The target is a nucleotidyltransferase domain-containing protein from Pseudomonadota, a family of enzymes that transfer nucleotides onto other molecules. The binder is a nanobody of 121 residues, a single antibody domain that grips mainly with three loops, CDR1 to CDR3. Residues are numbered sequentially along each chain shown, not by an antibody scheme.

Target sequence: MTGMDLTPEQGATLQVLLRRFLPGVTVWAYGSRVKGTARPYSDLDLMVFTTPAQSSLVSELREALDESNLPFLVDVLVWDDLPASFHRNIEEKYAVVQEGNENQR

Starting design: QVQLVESGGGLVQAGGSLRLSCAASGRTDSIVTMGWFRQAPGKEREFVAVVYVFSGSTDYAHSVKGRFTISRDNAKNTVYLQMNSLKPEDTAVYYCAVKALPPDGDLERYWGQGTQVTVSS

Backbone model:
């Protein structure tokens, strides 16, 4: 969980939820927490590389994050939902939160 | 670079309904989420609902699920919050919020000025 300005407890909470709902899915963080400008209450912005078949899992993850003890909002966007024009900005400044199975080949 | 104007707040009895509107203007082509937060007196601002612009997916705080519905008018860059079965605990200033990711800038959240919702018992 390096590079995201999270406490160890916050990182552990996030990791548990990502493994539960999106096992084997690549997840990036972007925004203020990867730029070193985050404050304790700053949003955590996540990008998930899910397929359309996994859309219900993303919804469940969002609900679980909303109900967690994290003291900030976690926004979850799906990479393939974004127009390509948005991809470059995110690709310039991100941190890997979870490595997907496709990256293990 | 995004301006937000809320409307639709007011006084309503418990069990009633209200519909909030928020119109976005300015650099709206960079908006990725539109949503609502609320702040009751003496409490911190809390998440209520969000719509993800490109997928149409929605998410809600547990306390409002099943009672509130967020929707978006794609043509008008306007987000709505339909609030049904209102409770006194829903009394708060409701803030429209958007996140924008312009191609030449940073991810930013923009806020409206808020609209008061008061639910009497």
């Amino acid at each position: 969980m390096t590079g995201m300005d999270l406490t160890p407890e916050q990182g552990a909470t996030l990791q548990v939820l990502l493994r539960r709902f999106l096992p084997g899915v690549t997840v990036w963080a972007y925004g203020s927490r990867v730029k070193g400008t985050a404050r304790p209450y700053s949003d955590l912005d996540l990008m998930v590389f899910t397929t359309p078949a996994q859309s219900s899992l993303v919804s469940e993850l969002r609900e679980a994050l909303d109900e967690s003890n994290l003291p900030f909002l976690v926004d979850v966007l799906v990479w393939d939902d974004l127009p390509a024009s948005f991809h470059r900005n995110i690709e310039e400044k991100y941190a890997v939160v979870q490595e997907g199975n496709e990256n293990q080949r | 670079q995004v301006q937000l104007v809320e409307s639709g707040g007011g006084l309503v009895q418990a069990g009633g309904s209200l519909r909030l509107s928020c119109a976005a203007s300015g650099r709206t082509d960079s908006i990725v989420t539109m949503g609502w937060f609320r702040q009751a007196p003496g409490k911190e601002r809390e998440f209520v609902a969000v719509v993800y612009v490109f997928s149409g997916s929605t998410d809600y705080a547990h306390s409002v699920k099943g009672r509130f519905t967020i929707s978006r008018d794609n043509a008008k860059n306007t987000v709505y919050l339909q609030m049904n079965s209102l409770k006194p605990e829903d009394t708060a200033v409701y803030y429209c919020a958007v996140k924008a990711l312009p191609p030449d800038g940073d991810l930013e959240r923009y806020w409206g000025q808020g609209t008061q919702v008061t639910v009497s018992s």

How does this starting design sit? In the model, its CDR2 loop places F54 in a greasy pocket formed by the target's L82, P83 and F86, with Y52 beside it on R62 and L77. CDR1 adds V32, against L77 and F86. CDR3 does two jobs: L101 rests on F86, N89 and I90, while K99 and R109 reach a cluster of target acids, D43, D45 and D75. Binder D106 pairs with the target's K35, and L107 lies on Y30 and D45. One spot looks uneasy: binder D59 sits close to the target's D66, and both are negative.

Everything here is computed, not measured: each variant is judged by modelling its complex with the target and rating the predicted interface. Each trial alters the best design so far, called the baseline.

## Trial 1: positions 52 and 57

What do two CDR2 hydroxyls contribute? The changes are Y to F at position 52 and S to V at position 57. Y52 packs on the target's R62 and L77; S57 only grazes R62.

Together they are predicted to diminish binding, so the baseline stays. F52 keeps both of Y52's contacts, while V57 has no lasting one. Elsewhere, binder D59 gains a salt bridge with R62, but V32, F47 and F54 each lose a greasy contact. Removing two polar groups near a charged arginine may contribute, though the pair can't be separated.

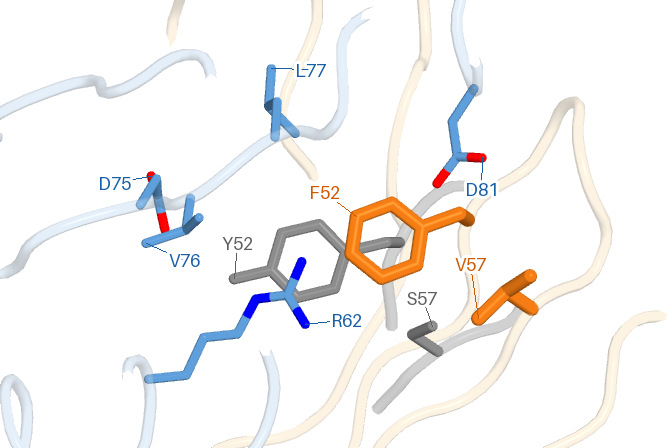
Y52F and S57V beside the target's R62, L77 and D81, with the old side chains in gray, the new ones in orange and the target's residues in blue. These views use one predicted model apiece and draw its polar contacts as dashes; some don't hold up in repeat predictions, and the text doesn't count them.

## Trial 2: positions 30 and 106

Can a greasy side chain stand in for a charged one opposite a lysine? In CDR3, D becomes L at position 106, where D106 forms a salt bridge with the target's K35. In CDR1, S becomes M at position 30, where S30 makes only slight contact with F86.

The modelled interaction gets weaker, and the baseline is kept. L106 still lies against K35, but without a charge to pair with it, and M30 touches F86 as lightly as serine did. The lost charge pair is the likelier reason, although the two changes were made together.

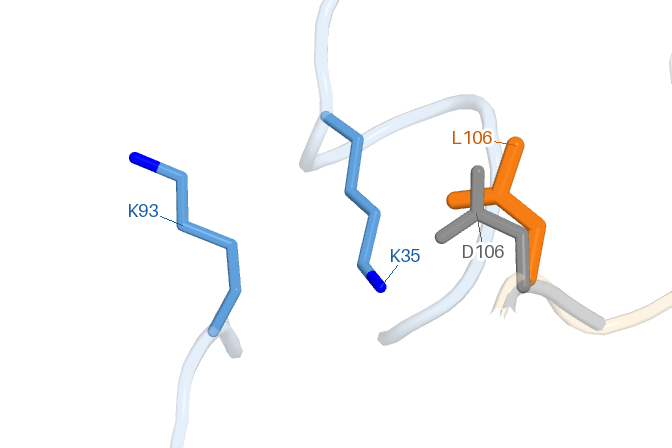
D106L beside the target's K35 and K93.

## Trial 3: position 33

What happens when a small CDR1 residue becomes the largest one available? The change is T to W at position 33. T33 makes only light contact with the target's L77.

The result is predicted to be harmless, about level with the baseline, which is not replaced. W33 packs on D75 and hydrogen-bonds to it, and Y52, S55 and S57 all gain hydrogen bonds. Yet V32 lets go of L77 and F47 of L73. Perhaps the new polar contacts roughly pay for the lost greasy ones.

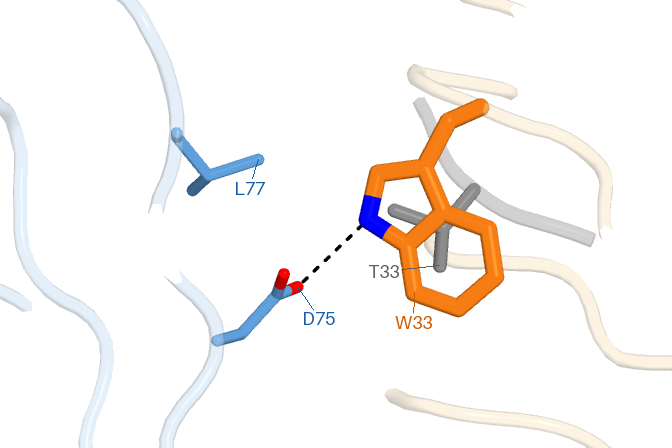
T33W beside the target's D75 and L77.

## Trial 4: positions 52 and 54

Does CDR2 need aromatic rings, or will any greasy side chain do? Y becomes I at position 52, and F becomes L at position 54. Y52 covers R62 and L77; F54 fills the pocket of L82, P83 and F86.

This pair is predicted to be very harmful, and the baseline stands. I52 leaves R62 and L77 and rests on D81 instead, while L54 keeps L82 and P83 but loses F86. V32 and F47 also lose greasy contacts. Smaller side chains without rings probably cover this surface less well, though the trial can't say which loss matters more.

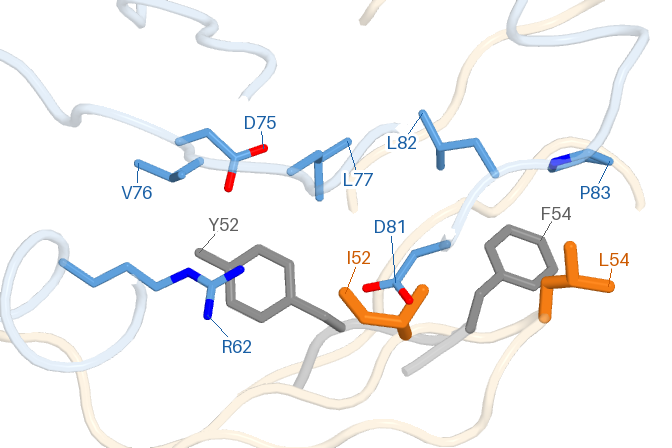
Y52I and F54L beside the target's R62, L77, D81, L82 and P83.

## Trial 5: positions 101 and 109

How much does a positive charge matter near the target's acids? In CDR3, R becomes I at position 109, where R109 forms salt bridges with D43 and D75. Alongside it, L becomes M at position 101, where L101 packs on F86, N89 and I90.

Binding is predicted to diminish, and the baseline remains. M101 keeps all of leucine's contacts and adds Y30, whereas I109 holds nothing steadily. That points towards the lost arginine charge, but only as an inference, since the changes weren't tested apart.

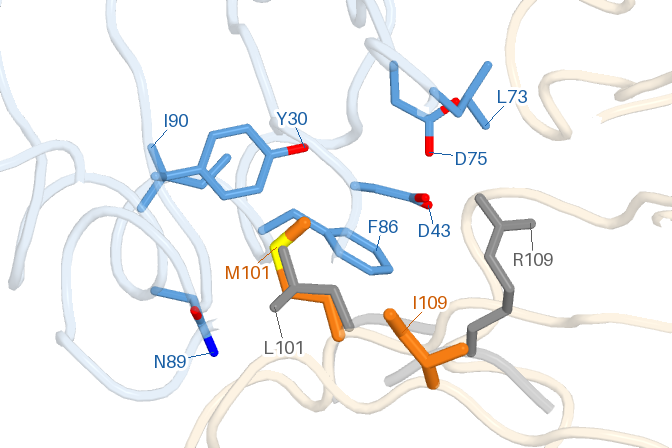
L101M and R109I beside the target's D43, D75, F86, N89 and I90.

## Trial 6: position 59

What if the uneasy aspartate is made one carbon longer but keeps its charge? The change is D to E at position 59, in CDR2, where D59 lies near the target's like-charged D66.

This change is predicted to boost binding, and it becomes the new baseline. E59 forms a salt bridge with the target's R62, packs on R62 and S59, and hydrogen-bonds to S59. The extra length probably lets the negative charge meet a positive partner instead of crowding a negative one.

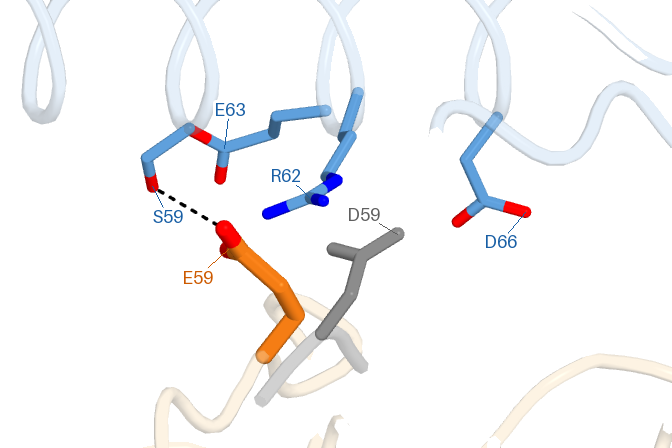
D59E beside the target's S59, R62, E63 and D66.

## Trial 7: position 54

Is the ring at position 54 really needed? This time F becomes I there with nothing else altered. F54 sits against L82, P83 and F86.

The modelled interaction gets much weaker, so the baseline, now carrying E59, is unchanged. I54 keeps P83, picks up D81 and loses both L82 and F86. Farther off, G105 drops its backbone hydrogen bond to N89. Isoleucine is greasy but smaller and not aromatic, so it likely fills the pocket poorly.

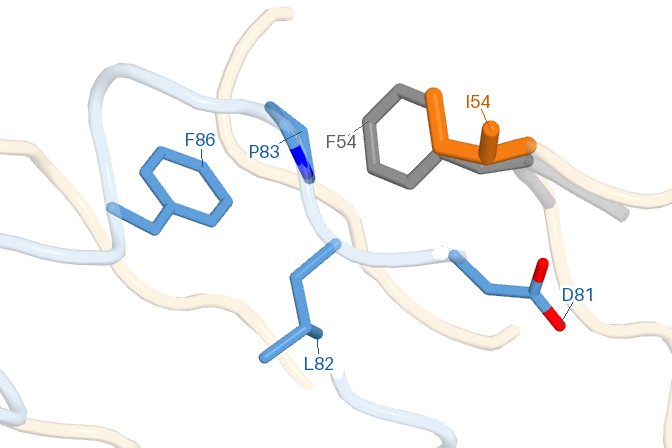
F54I beside the target's D81, L82, P83 and F86.

## Trial 8: positions 29 and 107

Could a positive charge replace a greasy contact close to D45? L becomes R at position 107 in CDR3, where L107 packs on Y30 and D45. In CDR1, D becomes T at position 29, a residue that only brushes F86.

The pair is predicted to make little difference, and the baseline is retained. R107 finds no steady partner, and T29 brushes F86 as before. P102 and G105 also lose their backbone hydrogen bonds to N89, with only some packing by P102 in return. The contacts don't explain why so much loss costs so little.

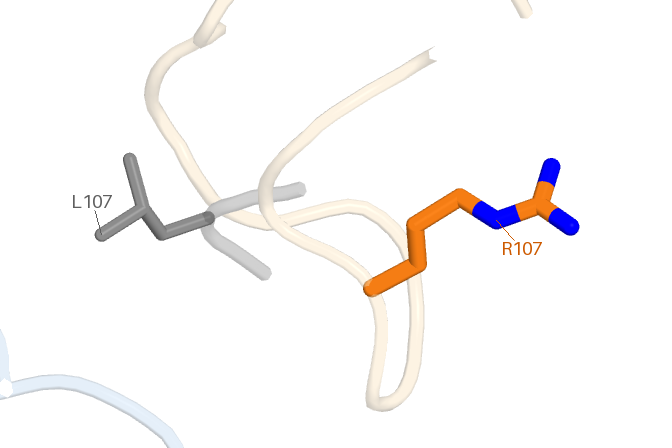
L107R, with the old binder laid onto the new pose; no target residue is close enough to be drawn.

## Trial 9: positions 30 and 54

Would a ring that is smaller and more polar satisfy the pocket? F becomes H at position 54, where F54 touches L82, P83 and F86, and S becomes Y at position 30, where S30 barely reaches F86.

Together they are predicted to be harmful, and the baseline holds. The whole pose shifts. H54 keeps only P83, Y30 finds no lasting contact, and V32 and Y52 lose their hold on L77 and R62 respectively. Histidine's polarity probably suits a greasy pocket badly, though tyrosine at position 30 may share the blame.

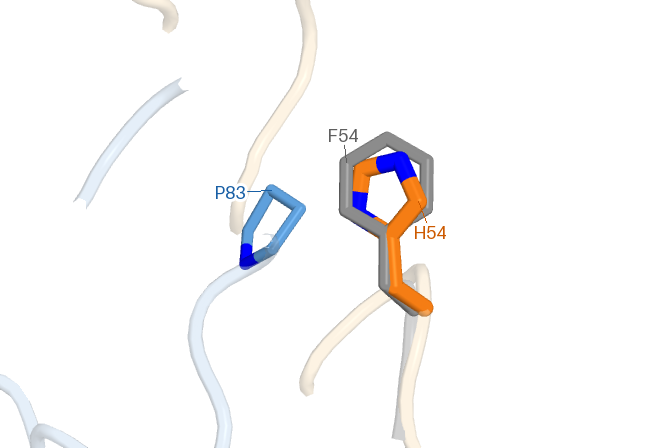
F54H beside the target's P83, with the old binder laid onto the new pose.

## Trial 10: positions 30 and 101

Must the CDR3 residue facing F86 be greasy? L becomes N at position 101, where L101 packs on F86 and I90 in the current baseline. S also becomes T at position 30, still at the edge near F86.

The predicted binding is about the same, so the baseline isn't replaced. N101 stays against F86, gives up I90 and gains a hydrogen bond to N89; T30 adds little. The polar contact with N89 may offset the greasy one lost at I90.

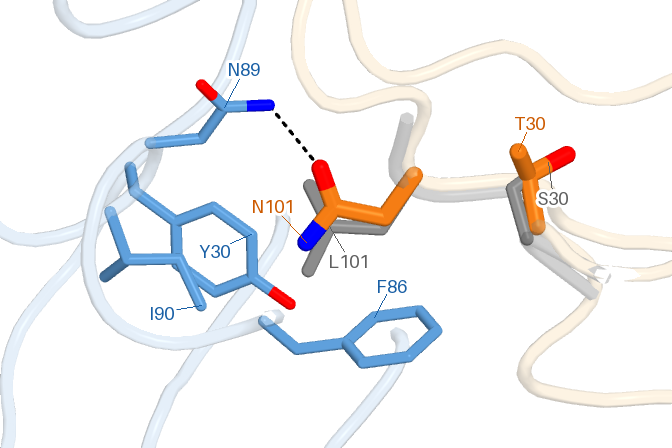
S30T and L101N beside the target's Y30, F86, N89 and I90.

## Trial 11: position 99

What is left if the lysine among the acids loses its side chain altogether? The change is K to G at position 99, in CDR3. K99 forms salt bridges with D43, D45 and D75.

It is predicted to be strongly harmful, and the baseline stays. G99 touches nothing steadily, and the effects spread: F37 loses L73, and V32 trades L77 for L82. The simplest inference is that three negative target residues lose a positive partner they shared.

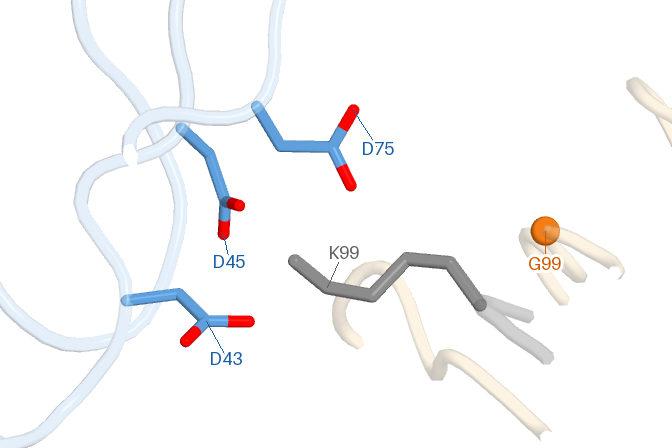
K99G beside the target's D43, D45 and D75.

## Trial 12: positions 59 and 109

Does position 59 need a charge at all, and will lysine do the work of arginine? E becomes L at position 59, where E59 has its salt bridge with R62 and its contacts with the target's S59. R becomes K at position 109, where R109 pairs with D43 and D75 and packs on L73.

The pair is predicted to be helpful and becomes the new baseline. L59 packs on R62 and E63, while K109 keeps the salt bridge with D43 but not the one with D75. Y52 gains a hydrogen bond to D75. Leucine may do well by lying along the carbon chains of its neighbours, but the contacts don't fully explain the gain or divide it between the two changes.

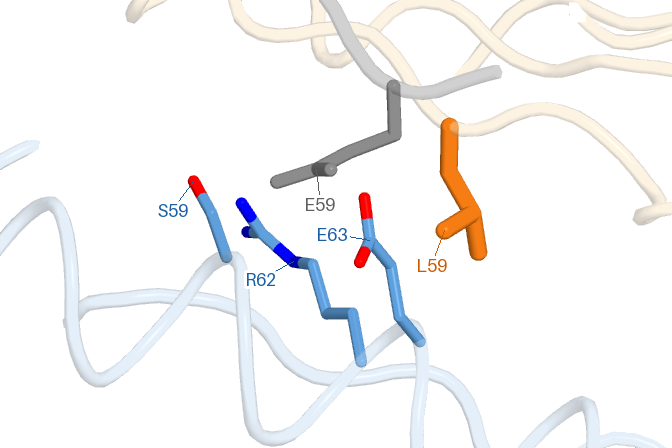
E59L beside the target's S59, R62 and E63.

## Trial 13: positions 52 and 109

With R62 so near, would an acid at position 52 do better than tyrosine? Y becomes E there, where Y52 packs on R62 and L77 and hydrogen-bonds to D75. At position 109, K returns to R; K109 pairs with D43.

Binding is predicted to diminish sharply, leaving the baseline as it was. E52 does form a salt bridge with R62 and still touches L77, but it lies close to the like-charged D81 and loses the bond to D75. R109 keeps the pairing with D43. Repulsion from D81 is a plausible reason, though the changes came as a pair.

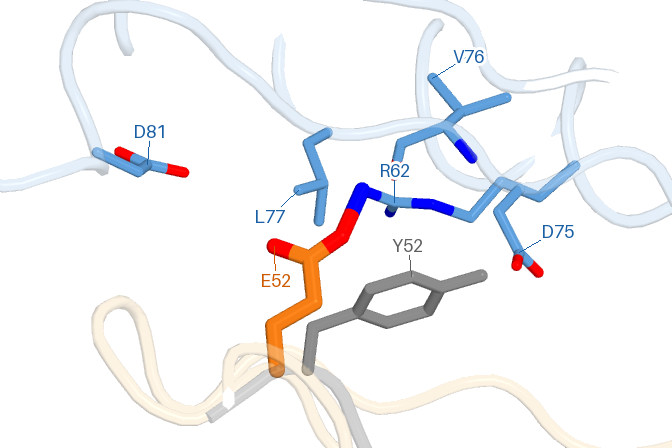
Y52E beside the target's R62, D75, L77 and D81.

## Trial 14: positions 32 and 105

If valine touches two greasy residues, will tryptophan do better by touching more? V becomes W at position 32 in CDR1, where V32 packs on L77 and F86. G becomes Q at position 105 in CDR3, where G105 makes a backbone hydrogen bond to N89.

The modelled interaction gets weaker, and the baseline stands. W32 now reaches Y30, L77, L82, F86 and I90, and Q105 keeps the backbone bond. But L101 loses I90, and P102 loses its own backbone bond to N89. The bulky ring may be pushing CDR3 aside, although glutamine can't be ruled out.

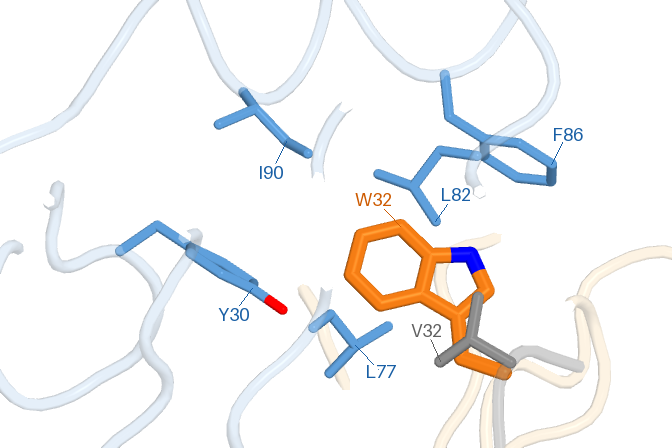
V32W beside the target's Y30, L77, L82, F86 and I90.

## Trial 15: positions 59 and 103

What if an acid comes back at position 59? L becomes D there, where L59 packs on R62 and E63. In CDR3, P becomes E at position 103, where P103 lightly touches S85 and N89.

The pair is predicted to be severely harmful, and the baseline is kept. Oddly, D59 looks well placed, with a salt bridge to R62 and a hydrogen bond to the target's S59, so its own contacts don't explain the result. E103 holds nothing steadily, and the pose shifts: Y52 loses R62 and V32 loses L77. That wider disturbance is the likelier cause, whichever change sets it off.

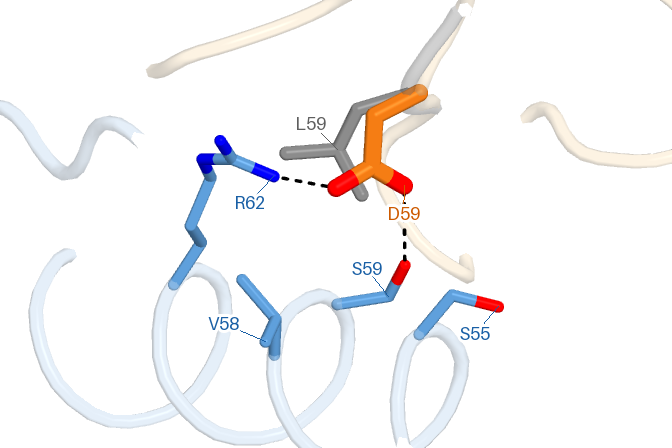
L59D beside the target's S55, V58, S59 and R62, with the old binder laid onto the new pose.

## Trial 16: position 29

Does the negative charge at the edge of CDR1 matter? The change is D to N at position 29, where D29 only skims F86.

It is predicted to be harmless, with no real gain, so the baseline is unchanged. N29 skims F86 just as lightly. With so little contact at stake, losing the charge probably has little to act on.

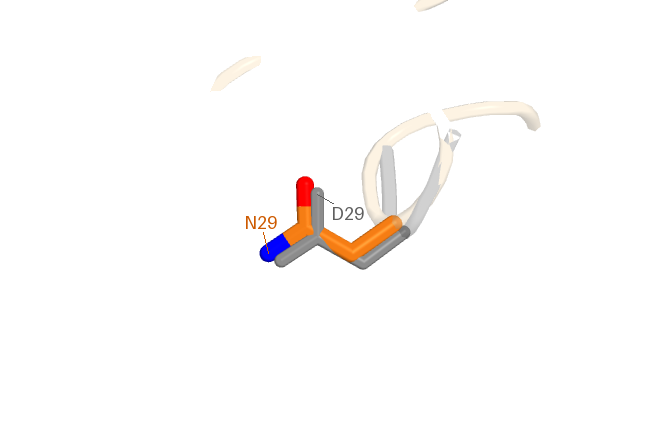
D29N at the edge of the interface; no target residue is close enough to be drawn.

## The design that stands

The best design overall is the baseline set in trial 12. It differs from the start at two positions, with L at 59 and K at 109, and is predicted to bind better than the starting design. Whether it binds in reality is unknown.

Final design: QVQLVESGGGLVQAGGSLRLSCAASGRTDSIVTMGWFRQAPGKEREFVAVVYVFSGSTLYAHSVKGRFTISRDNAKNTVYLQMNSLKPEDTAVYYCAVKALPPDGDLEKYWGQGTQVTVSS

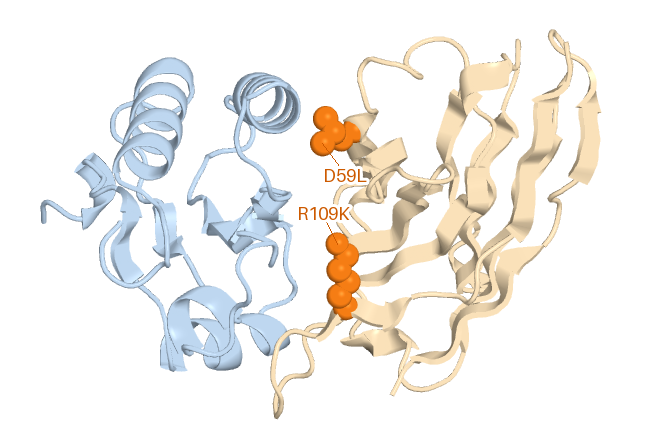
The whole final complex, with the target in pale blue, the binder in pale orange and the side chains that differ from the start, L59 and K109, as orange spheres.

## What this target wants from a binder

Where should a designer spend effort here? The predictions favor a large aromatic side chain at position 54, in the pocket of L82, P83 and F86. Isoleucine alone is costly there, and leucine and histidine also fare badly in pairs. Position 52 favors tyrosine over R62 and L77; phenylalanine, isoleucine and glutamate all come out behind, though always with a second change.

The acids D43, D45 and D75 call for positive charge. Lysine at 99 matters strongly by itself, and position 109 seems to want arginine or lysine rather than isoleucine. At 106, an acid facing K35 looks better than leucine, again with the doubt of a paired trial.

Position 59 rewards reach: glutamate beats aspartate on its own, and leucine does better still alongside lysine at 109. Positions 29 and 33 tolerate change, and 101 and 107 seem to as well, though those two were only tested in pairs.

What should be avoided? Shrinking the aromatic residues of CDR2, stripping positive charge from around the target's acids, and placing a negative charge near D81. Contact counts deserve caution too: tryptophan at 32 touches more of the target, yet its trial is predicted to weaken binding.